The target was a PadR family transcriptional regulator from the TACK group.

Target sequence: MAYERFVRKLTKENLWLYVIRVLKDKPMYGYEVKKAIKERFKFSPSTVTVYAVLYKMSREGLIRKIKSDGDTYYTLTEKGIEEFNKAKLFIDSLRNELFKN

Starting nanobody, numbered sequentially along the chain: QVQLVESGGGLVQAGGSLRLSCAASGSSGSLIAVGWYRQAPGKQRELVAVITSGGRTAYADSVEGRSTISSDNAKNTVYLQLSSLKPEDTAVYYCNAQYRGYDDPDKYLFYWGQGTQVTVSS

Computed backbone of the complex, before any changes:
Amino acid sequence: MAYERFVRKLTKENLWLYVIRVLKDKPMYGYEVKKAIKERFKFSPSTVTVYAVLYKMSREGLIRKIKSDGDTYYTLTEKGIEEFNKAKLFIDSLRNELFKN
Amino acid sequence: QVQLVESGGGLVQAGGSLRLSCAASGSSGSLIAVGWYRQAPGKQRELVAVITSGGRTAYADSVEGRSTISSDNAKNTVYLQLSSLKPEDTAVYYCNAQYRGYDDPDKYLFYWGQGTQVTVSS
Repeated sequence: MAYERFVRKLTKENLWLYVIRVLKDKPMYGYEVKKAIKERFKFSPSTVTVYAVLYKMSREGLIRKIKSDGDTYYTLTEKGIEEFNKAKLFIDSLRNELFKN
Repeated sequence: QVQLVESGGGLVQAGGSLRLSCAASGSSGSLIAVGWYRQAPGKQRELVAVITSGGRTAYADSVEGRSTISSDNAKNTVYLQLSSLKPEDTAVYYCNAQYRGYDDPDKYLFYWGQGTQVTVSS
């Protein structure tokens, strides 16, 4: 219902946050990004969704790619980290505004 | 702070080889990865090769099979060996190092060198 929709909006429909979070640990292949998100955050986006998000993030300059060994290898950019940090600040502010007594 | 200094560029004949060096000095955090980038005139900077702190490497298709990225941790230096050089490899080559900050584990730091010119003549 409302809570399940809220979780979906903050996870699968904002997957770029989780991509950046796992890439902050190390550069990795697309299949590793999918695996790392499932292992770290306990939700499992589809392979199609993960690669669609990676493609869009690359076009937006949030990540850089190298095609290697039949898959694509990704690393973070300065822009990706800047956008991630803006999202962190927004979430911190929102939590205070919504739930602070 | 970390400072990165590239060296080893120069003018070379097509089919030749060069070894580029990226020497790091200073201290900033835990090293995550070092990447070699290049930028030809009028083109966007592109990632050529990357090595992680764990030693994993990846290469762009344009240099795969004719490049090797490696590290010498004792000298805080990362190398890019380029062989079978082509005129299209002509570019300024930059190294980039990415660190996780010691005092703030959410801090993610990027450092760039000033670049070294590689010119491949036919």

Every structure and effect on binding described here was predicted computationally, and none was measured.

## Variant 1: R56N and Q98F

Combining R56N in CDR2 with Q98F in CDR3 sharply decreased predicted affinity relative to the starting design. The binder's Arg56 had rested against the target's Tyr29 and Tyr73 and formed a salt bridge with Glu32, while its Gln98 had hydrogen-bonded to the backbone of target Leu76. Asparagine is shorter and uncharged, and a phenylalanine side chain cannot donate that bond. The variant could not be placed reliably on the target, leaving the responsibility of each substitution unclear.

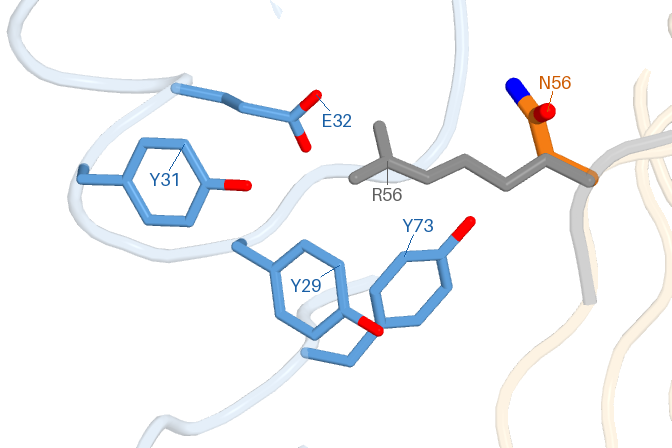
R56N near target Tyr29, Tyr31, Glu32 and Tyr73, with the old side chain in gray, the new one in orange and target residues in blue. Each close-up shows one of several predicted models, with close polar atoms joined by dashes; a bond that most other predictions lack is treated as absent in the text.

## Variant 2: Y59F and F110K

With Y59F in CDR2 and F110K in CDR3, predicted binding was far weaker. The binder's Tyr59 had only grazed the target strand from Ile66 to Ser68, whereas its Phe110 had packed against target Leu76, Thr77, Glu78 and Ile81. No dependable complex emerged. Exchanging that well-seated ring for a flexible, charged chain seemed the likelier cause.

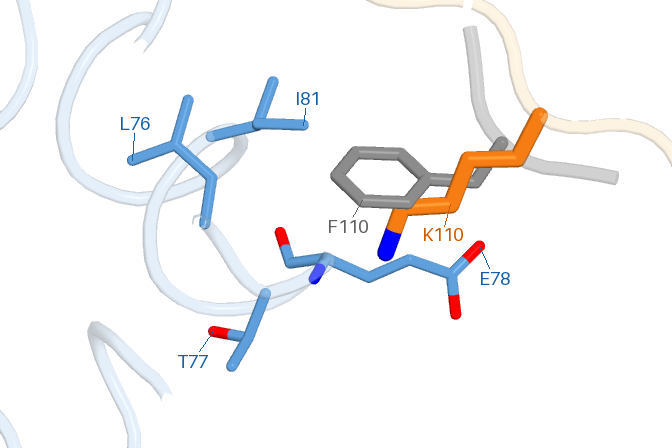
F110K beside target Leu76, Thr77, Glu78 and Ile81.

## Variant 3: R100L and F110H

The CDR3 pair R100L and F110H was expected to reduce affinity greatly. The binder's Arg100 had formed a salt bridge with target Asp25 and a hydrogen bond to the backbone of Lys24, neither available to a leucine side chain. Histidine kept a ring at 110, but a smaller, more polar one, probably less suited to target Leu76 and Ile81. The binding mode was too uncertain to show new contacts.

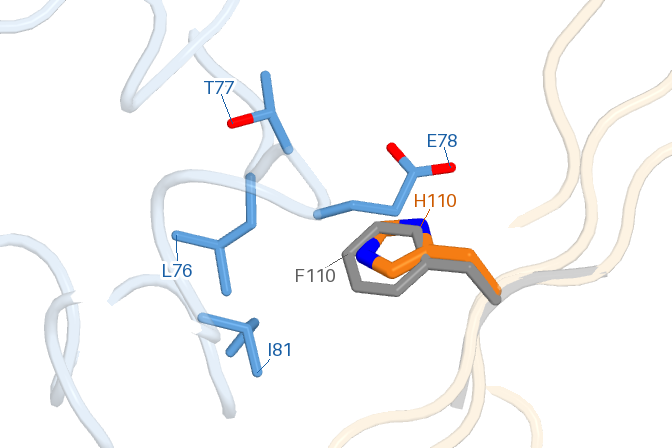
F110H, overlaid on the earlier design's pose, with target Leu76, Thr77, Glu78 and Ile81.

## Variant 4: Y108F and F110V

The variant carrying Y108F and F110V underperformed badly in silico. The binder's Tyr108 had lain against target Lys24, Leu76 and Ile81, sharing the latter two with Phe110. Both replacements were hydrophobic, yet no credible pose resulted. Position 108 lost only a hydroxyl while 110 lost its ring, suggesting that this patch needed size and shape as well as nonpolar character.

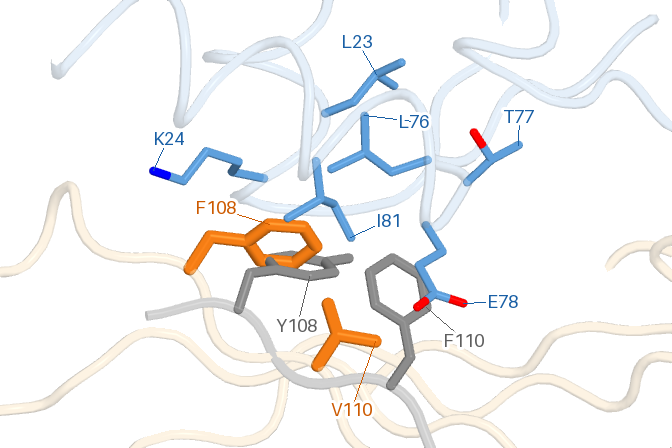
Y108F and F110V among target Leu23, Lys24, Leu76, Thr77, Glu78 and Ile81.

## Variant 5: A33P and R56G

Predicted affinity fell steeply with A33P in CDR1 and R56G in CDR2. The binder's Ala33 had touched target Pro27, and glycine removed the side chain that had reached target Tyr29, Glu32 and Tyr73. Proline restricts the backbone and glycine loosens it, so either might have disturbed its loop, but no reliable complex was available to check.

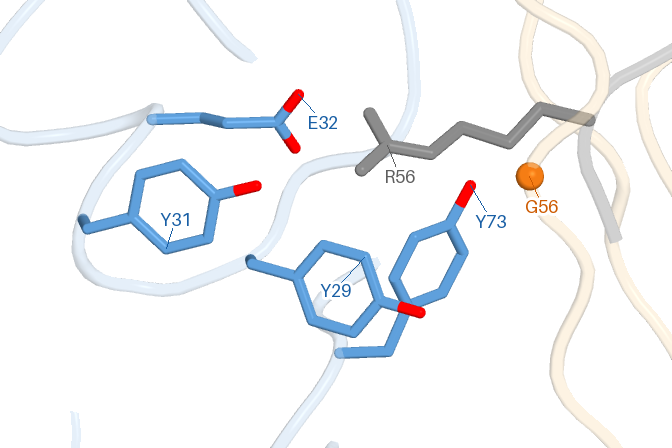
R56G near target Tyr29, Tyr31, Glu32 and Tyr73.

## Variant 6: Y108Q and F110N

Introducing Y108Q and F110N made predicted binding much weaker. Polar amides replaced both binder rings that had covered target Leu76 and Ile81, and the nanobody's placement became uncertain. Amides are costly to bury without hydrogen-bond partners, which plausibly made them a poor match for these aliphatic side chains. The starting nanobody remained the working design.

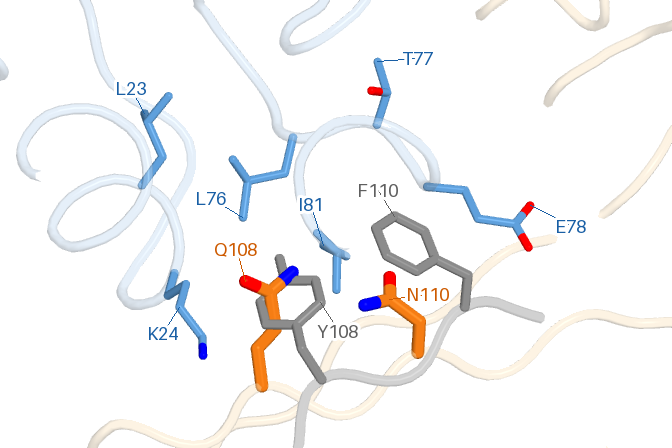
Y108Q and F110N among target Leu23, Lys24, Leu76, Thr77, Glu78 and Ile81.

## Variant 7: R56S and Y59F

Together, R56S and Y59F increased predicted affinity and were carried into the working design. The binder's Ser56 gave up the contacts with target Tyr29 and Glu32 and merely brushed Tyr73. Its Phe59 was as peripheral as the tyrosine had been, and its Arg100 came near the like-charged target Arg21.

These contacts did not explain the gain. They did suggest that the Glu32 salt bridge was dispensable, and the tolerance of Y59F pointed to F110K as the liability in variant 2.

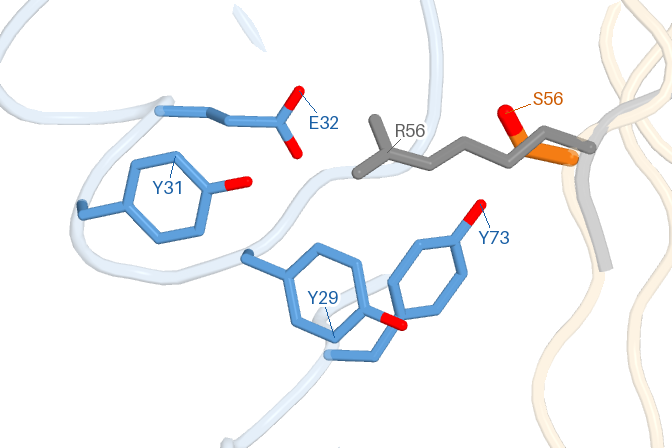
R56S near target Tyr29, Tyr31, Glu32 and Tyr73.

## Variant 8: V50L and T52D

The CDR2 substitutions V50L and T52D outperformed the working design in silico, and both were kept. The binder's Val50 had packed only against target Tyr73, while the longer leucine also reached Pro27 and Thr75. Its Asp52 retained threonine's contact with Pro27 and added a hydrogen bond to Tyr73, whose hydroxyl is a natural partner for a carboxylate.

Nearby, binder Thr57 and Phe59 gained backbone hydrogen bonds with target Ser68 and Lys67, respectively, and binder Ile32 settled against Asp25. An unfavorable approach between binder Glu64 and target Asp69 disappeared. The closer CDR2 fit apparently outweighed the loss of the bonds from binder Gln98 and Arg100 to the target backbone.

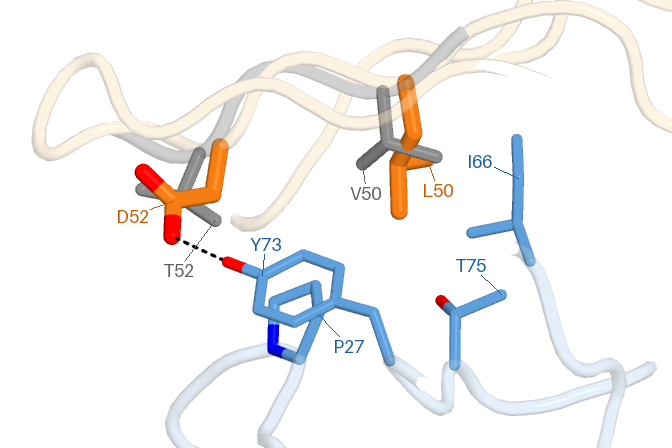
V50L and T52D with target Pro27, Ile66, Tyr73 and Thr75.

## Variant 9: R100Y and F110K

R100Y paired with F110K caused a large decrease in predicted affinity. Tyrosine removed the binder's charge near target Arg21, but also its salt bridge with Asp25. Lysine again displaced the ring from target Leu76 and Ile81, and again no trustworthy pose was found. Any attraction to the neighboring target Glu78 seemed insufficient to compensate.

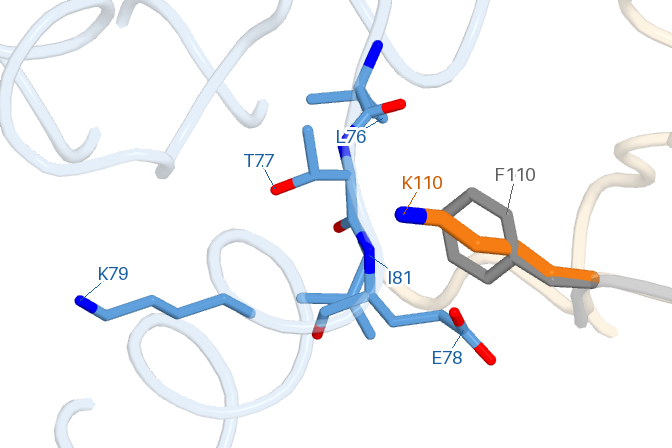
F110K, overlaid on the earlier design's pose, with target Leu76, Thr77, Glu78, Lys79 and Ile81.

## Variant 10: A58G and F59Y

A58G and F59Y, the latter restoring the original residue, were expected to enhance affinity and entered the working design. The binder's Ala58 had packed against target Ile66 and Tyr73, whereas glycine only skimmed the strand from Ile66 to Ser68. Its Tyr59 preserved the backbone-to-backbone hydrogen bond with target Lys67.

Around them, binder Leu50 shifted from target Tyr73 to Ile66, binder Ser56 packed against Tyr73, and binder Glu64 formed a salt bridge with Lys67. Removing a methyl group may have let CDR2 settle better along the strand, although neither substitution was tested alone.

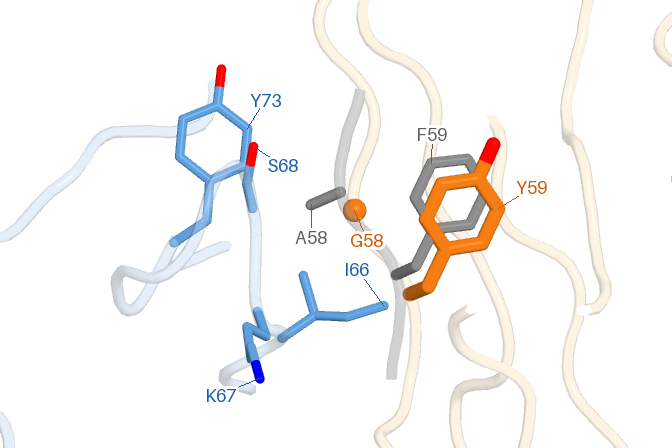
A58G and F59Y alongside target Ile66, Lys67, Ser68 and Tyr73.

## Variant 11: D52Y and R100V

Predicted binding became far weaker with D52Y and R100V. The binder's Asp52 had fitted against target Pro27 while bonding to Tyr73, a space that tyrosine may have overfilled. Valine at 100 could not maintain the salt bridge to target Asp25. Without a reliable model of the complex, the two effects could not be separated.

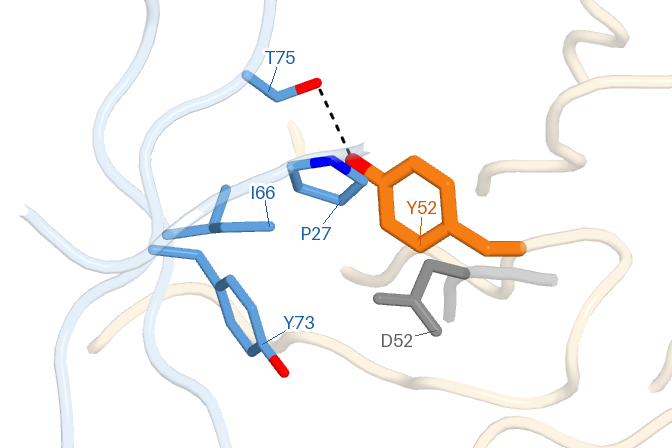
D52Y with target Pro27, Ile66, Tyr73 and Thr75.

## Variant 12: A33L and G58R

The A33L and G58R variant fell far short of the working design in silico. The binder's Ala33 and Gly58 had made only glancing contact, the first with target Pro27 and the second with the strand around Lys67. The enlarged side chains yielded no convincing pose. Crowding was a plausible cause, since light contact by a small residue does not guarantee room for a large one.

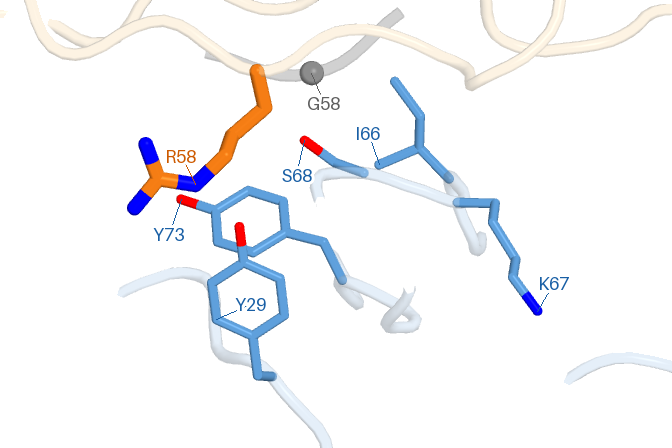
G58R near target Tyr29, Ile66, Lys67, Ser68 and Tyr73.

## Variant 13: Y59E and R100Q

Y59E with R100Q left predicted affinity essentially unchanged, and neither was adopted. The binder's Glu59 kept the bond to target Lys67, as befits an interaction between backbones. Its Gln100 barely reached target Lys24, shedding both the Asp25 salt bridge and the like-charge approach to Arg21, changes that may have offset each other. Binder Asp106 traded its backbone bond to target Lys24 for packing against Lys88. Arginine at 100 thus appeared nonessential.

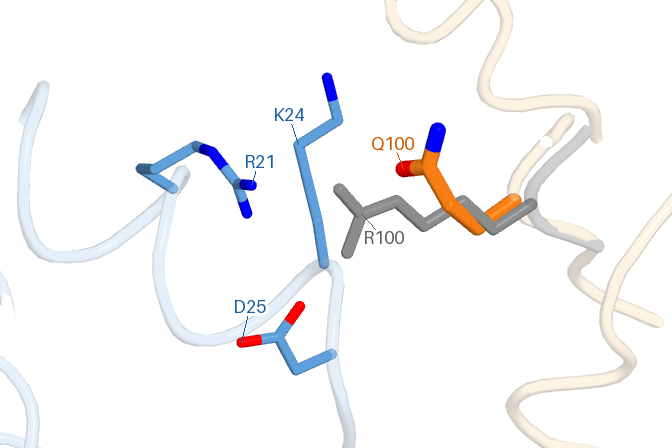
R100Q near target Arg21, Lys24 and Asp25.

## Variant 14: A33S and F110Y

A33S and F110Y, each adding a hydroxyl, greatly decreased predicted affinity. The binder's Ser33 packed against target Pro27, while its Tyr110 retained Thr77, Glu78 and Ile81 but lost Leu76. Binder Leu50 and Gln98 both lost contact with target Thr75, and binder Ile32 left Asp25. A salt bridge from binder Asp106 to target Arg21 and renewed packing of Leu50 on target Tyr73 did not make up the difference. The site at 110 may have had little room for a hydroxyl, though Ser33 could also have shifted the fit.

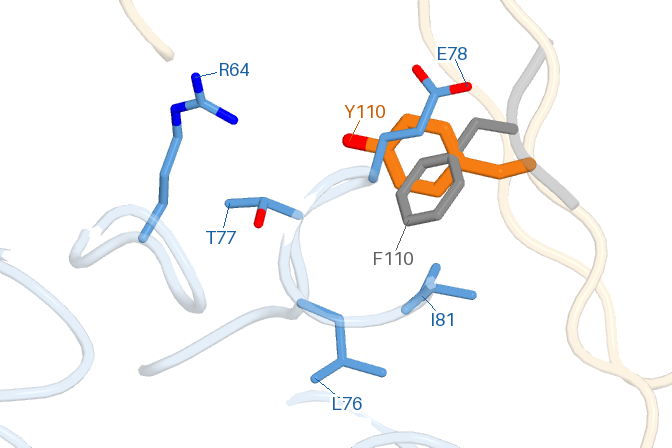
F110Y with target Arg64, Leu76, Thr77, Glu78 and Ile81.

## Variant 15: I32Y and R100L

With I32Y in CDR1 and R100L in CDR3, predicted binding weakened severely. The binder's Ile32 had touched only target Asp25, whereas tyrosine spread across Leu23, Asp25, Lys26, Pro27 and Leu76 and hydrogen-bonded to the Leu23 backbone. Binder Leu100 only grazed target Lys24 and could not pair with Asp25.

Meanwhile, binder Leu50, Gln98 and Asp106 lost their respective contacts with target Pro27, Thr75 and Lys24, although Asp106 gained packing on Lys88. Because variant 13 had tolerated similar changes at 100 and 106, the bulky tyrosine may have gained its contacts at its neighbors' expense. A cost specific to Leu100 remained possible.

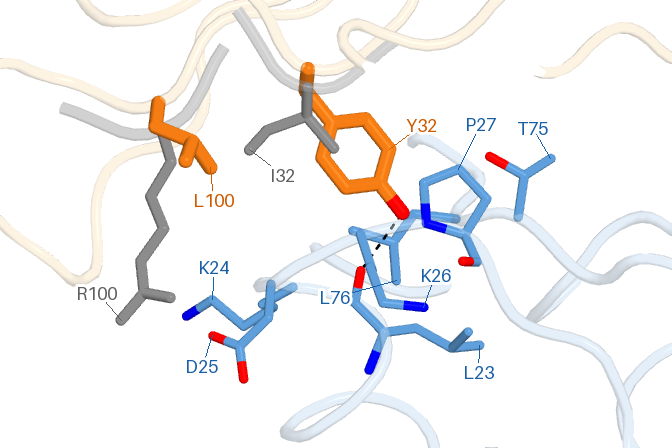
I32Y and R100L with target Leu23, Lys24, Asp25, Lys26, Pro27, Thr75 and Leu76.

## Variant 16: S56R and Y108L

S56R and Y108L were expected to reduce affinity and were not retained. The binder's restored Arg56 regained target Tyr29 and the Glu32 salt bridge, but lay near the like-charged Lys26. Its Leu108 kept only target Ile81, abandoning Lys24 and Leu76. Binder Arg100 exchanged its salt bridge with target Asp25 for a bond to that residue's backbone, while binder Asp106 paired with target Arg21. Reduced coverage at 108 and repulsion at 56 could each have contributed.

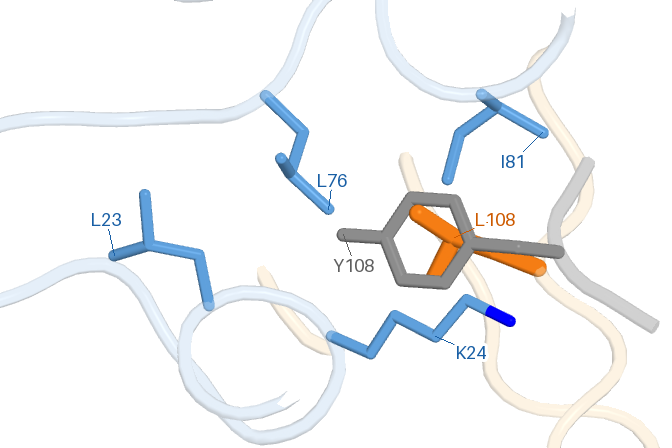
Y108L near target Leu23, Lys24, Leu76 and Ile81.

## The resulting design

Variant 10 was the best overall, carrying V50L, T52D, R56S and A58G, all in CDR2. Its interface was modelled with confidence, and its predicted binding was far stronger than that of the starting nanobody.

Final sequence: QVQLVESGGGLVQAGGSLRLSCAASGSSGSLIAVGWYRQAPGKQRELVALIDSGGSTGYADSVEGRSTISSDNAKNTVYLQLSSLKPEDTAVYYCNAQYRGYDDPDKYLFYWGQGTQVTVSS

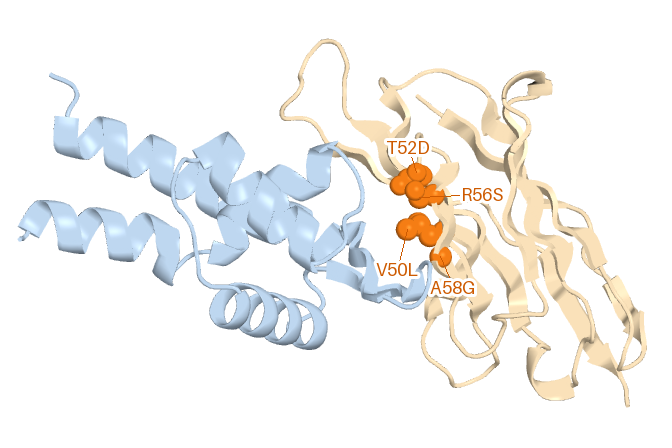
The whole final complex, with the target in pale blue, the binder in pale orange and side chains that differ from the start as orange spheres.

The predictions favored keeping the binder's CDR3 rings, Tyr108 and Phe110, over target Leu76 and Ile81. Every variant that replaced Phe110 fared much worse, even with tyrosine, although each also carried a second substitution.

In CDR2, they favored a medium-sized aliphatic residue at 50 against target Pro27, Ile66 and Thr75, and a short hydrogen-bond acceptor at 52 for Tyr73. Serine at 56 and glycine at 58 accompanied backbone bonding from binder positions 57 and 59 to the target strand. The side chains at 59 and 100 appeared more negotiable.

Supporting contacts came from binder Tyr37 and Leu47 against target Arg64, acidic binder Asp61 and Glu64 beside target Lys67, and hydrogen bonds from binder Gln98 and Trp112 to target Thr75 and Glu78, respectively. On these predictions, the changes to avoid were smaller or more polar replacements for the CDR3 rings and added bulk at binder positions 32, 33, 52 or 58.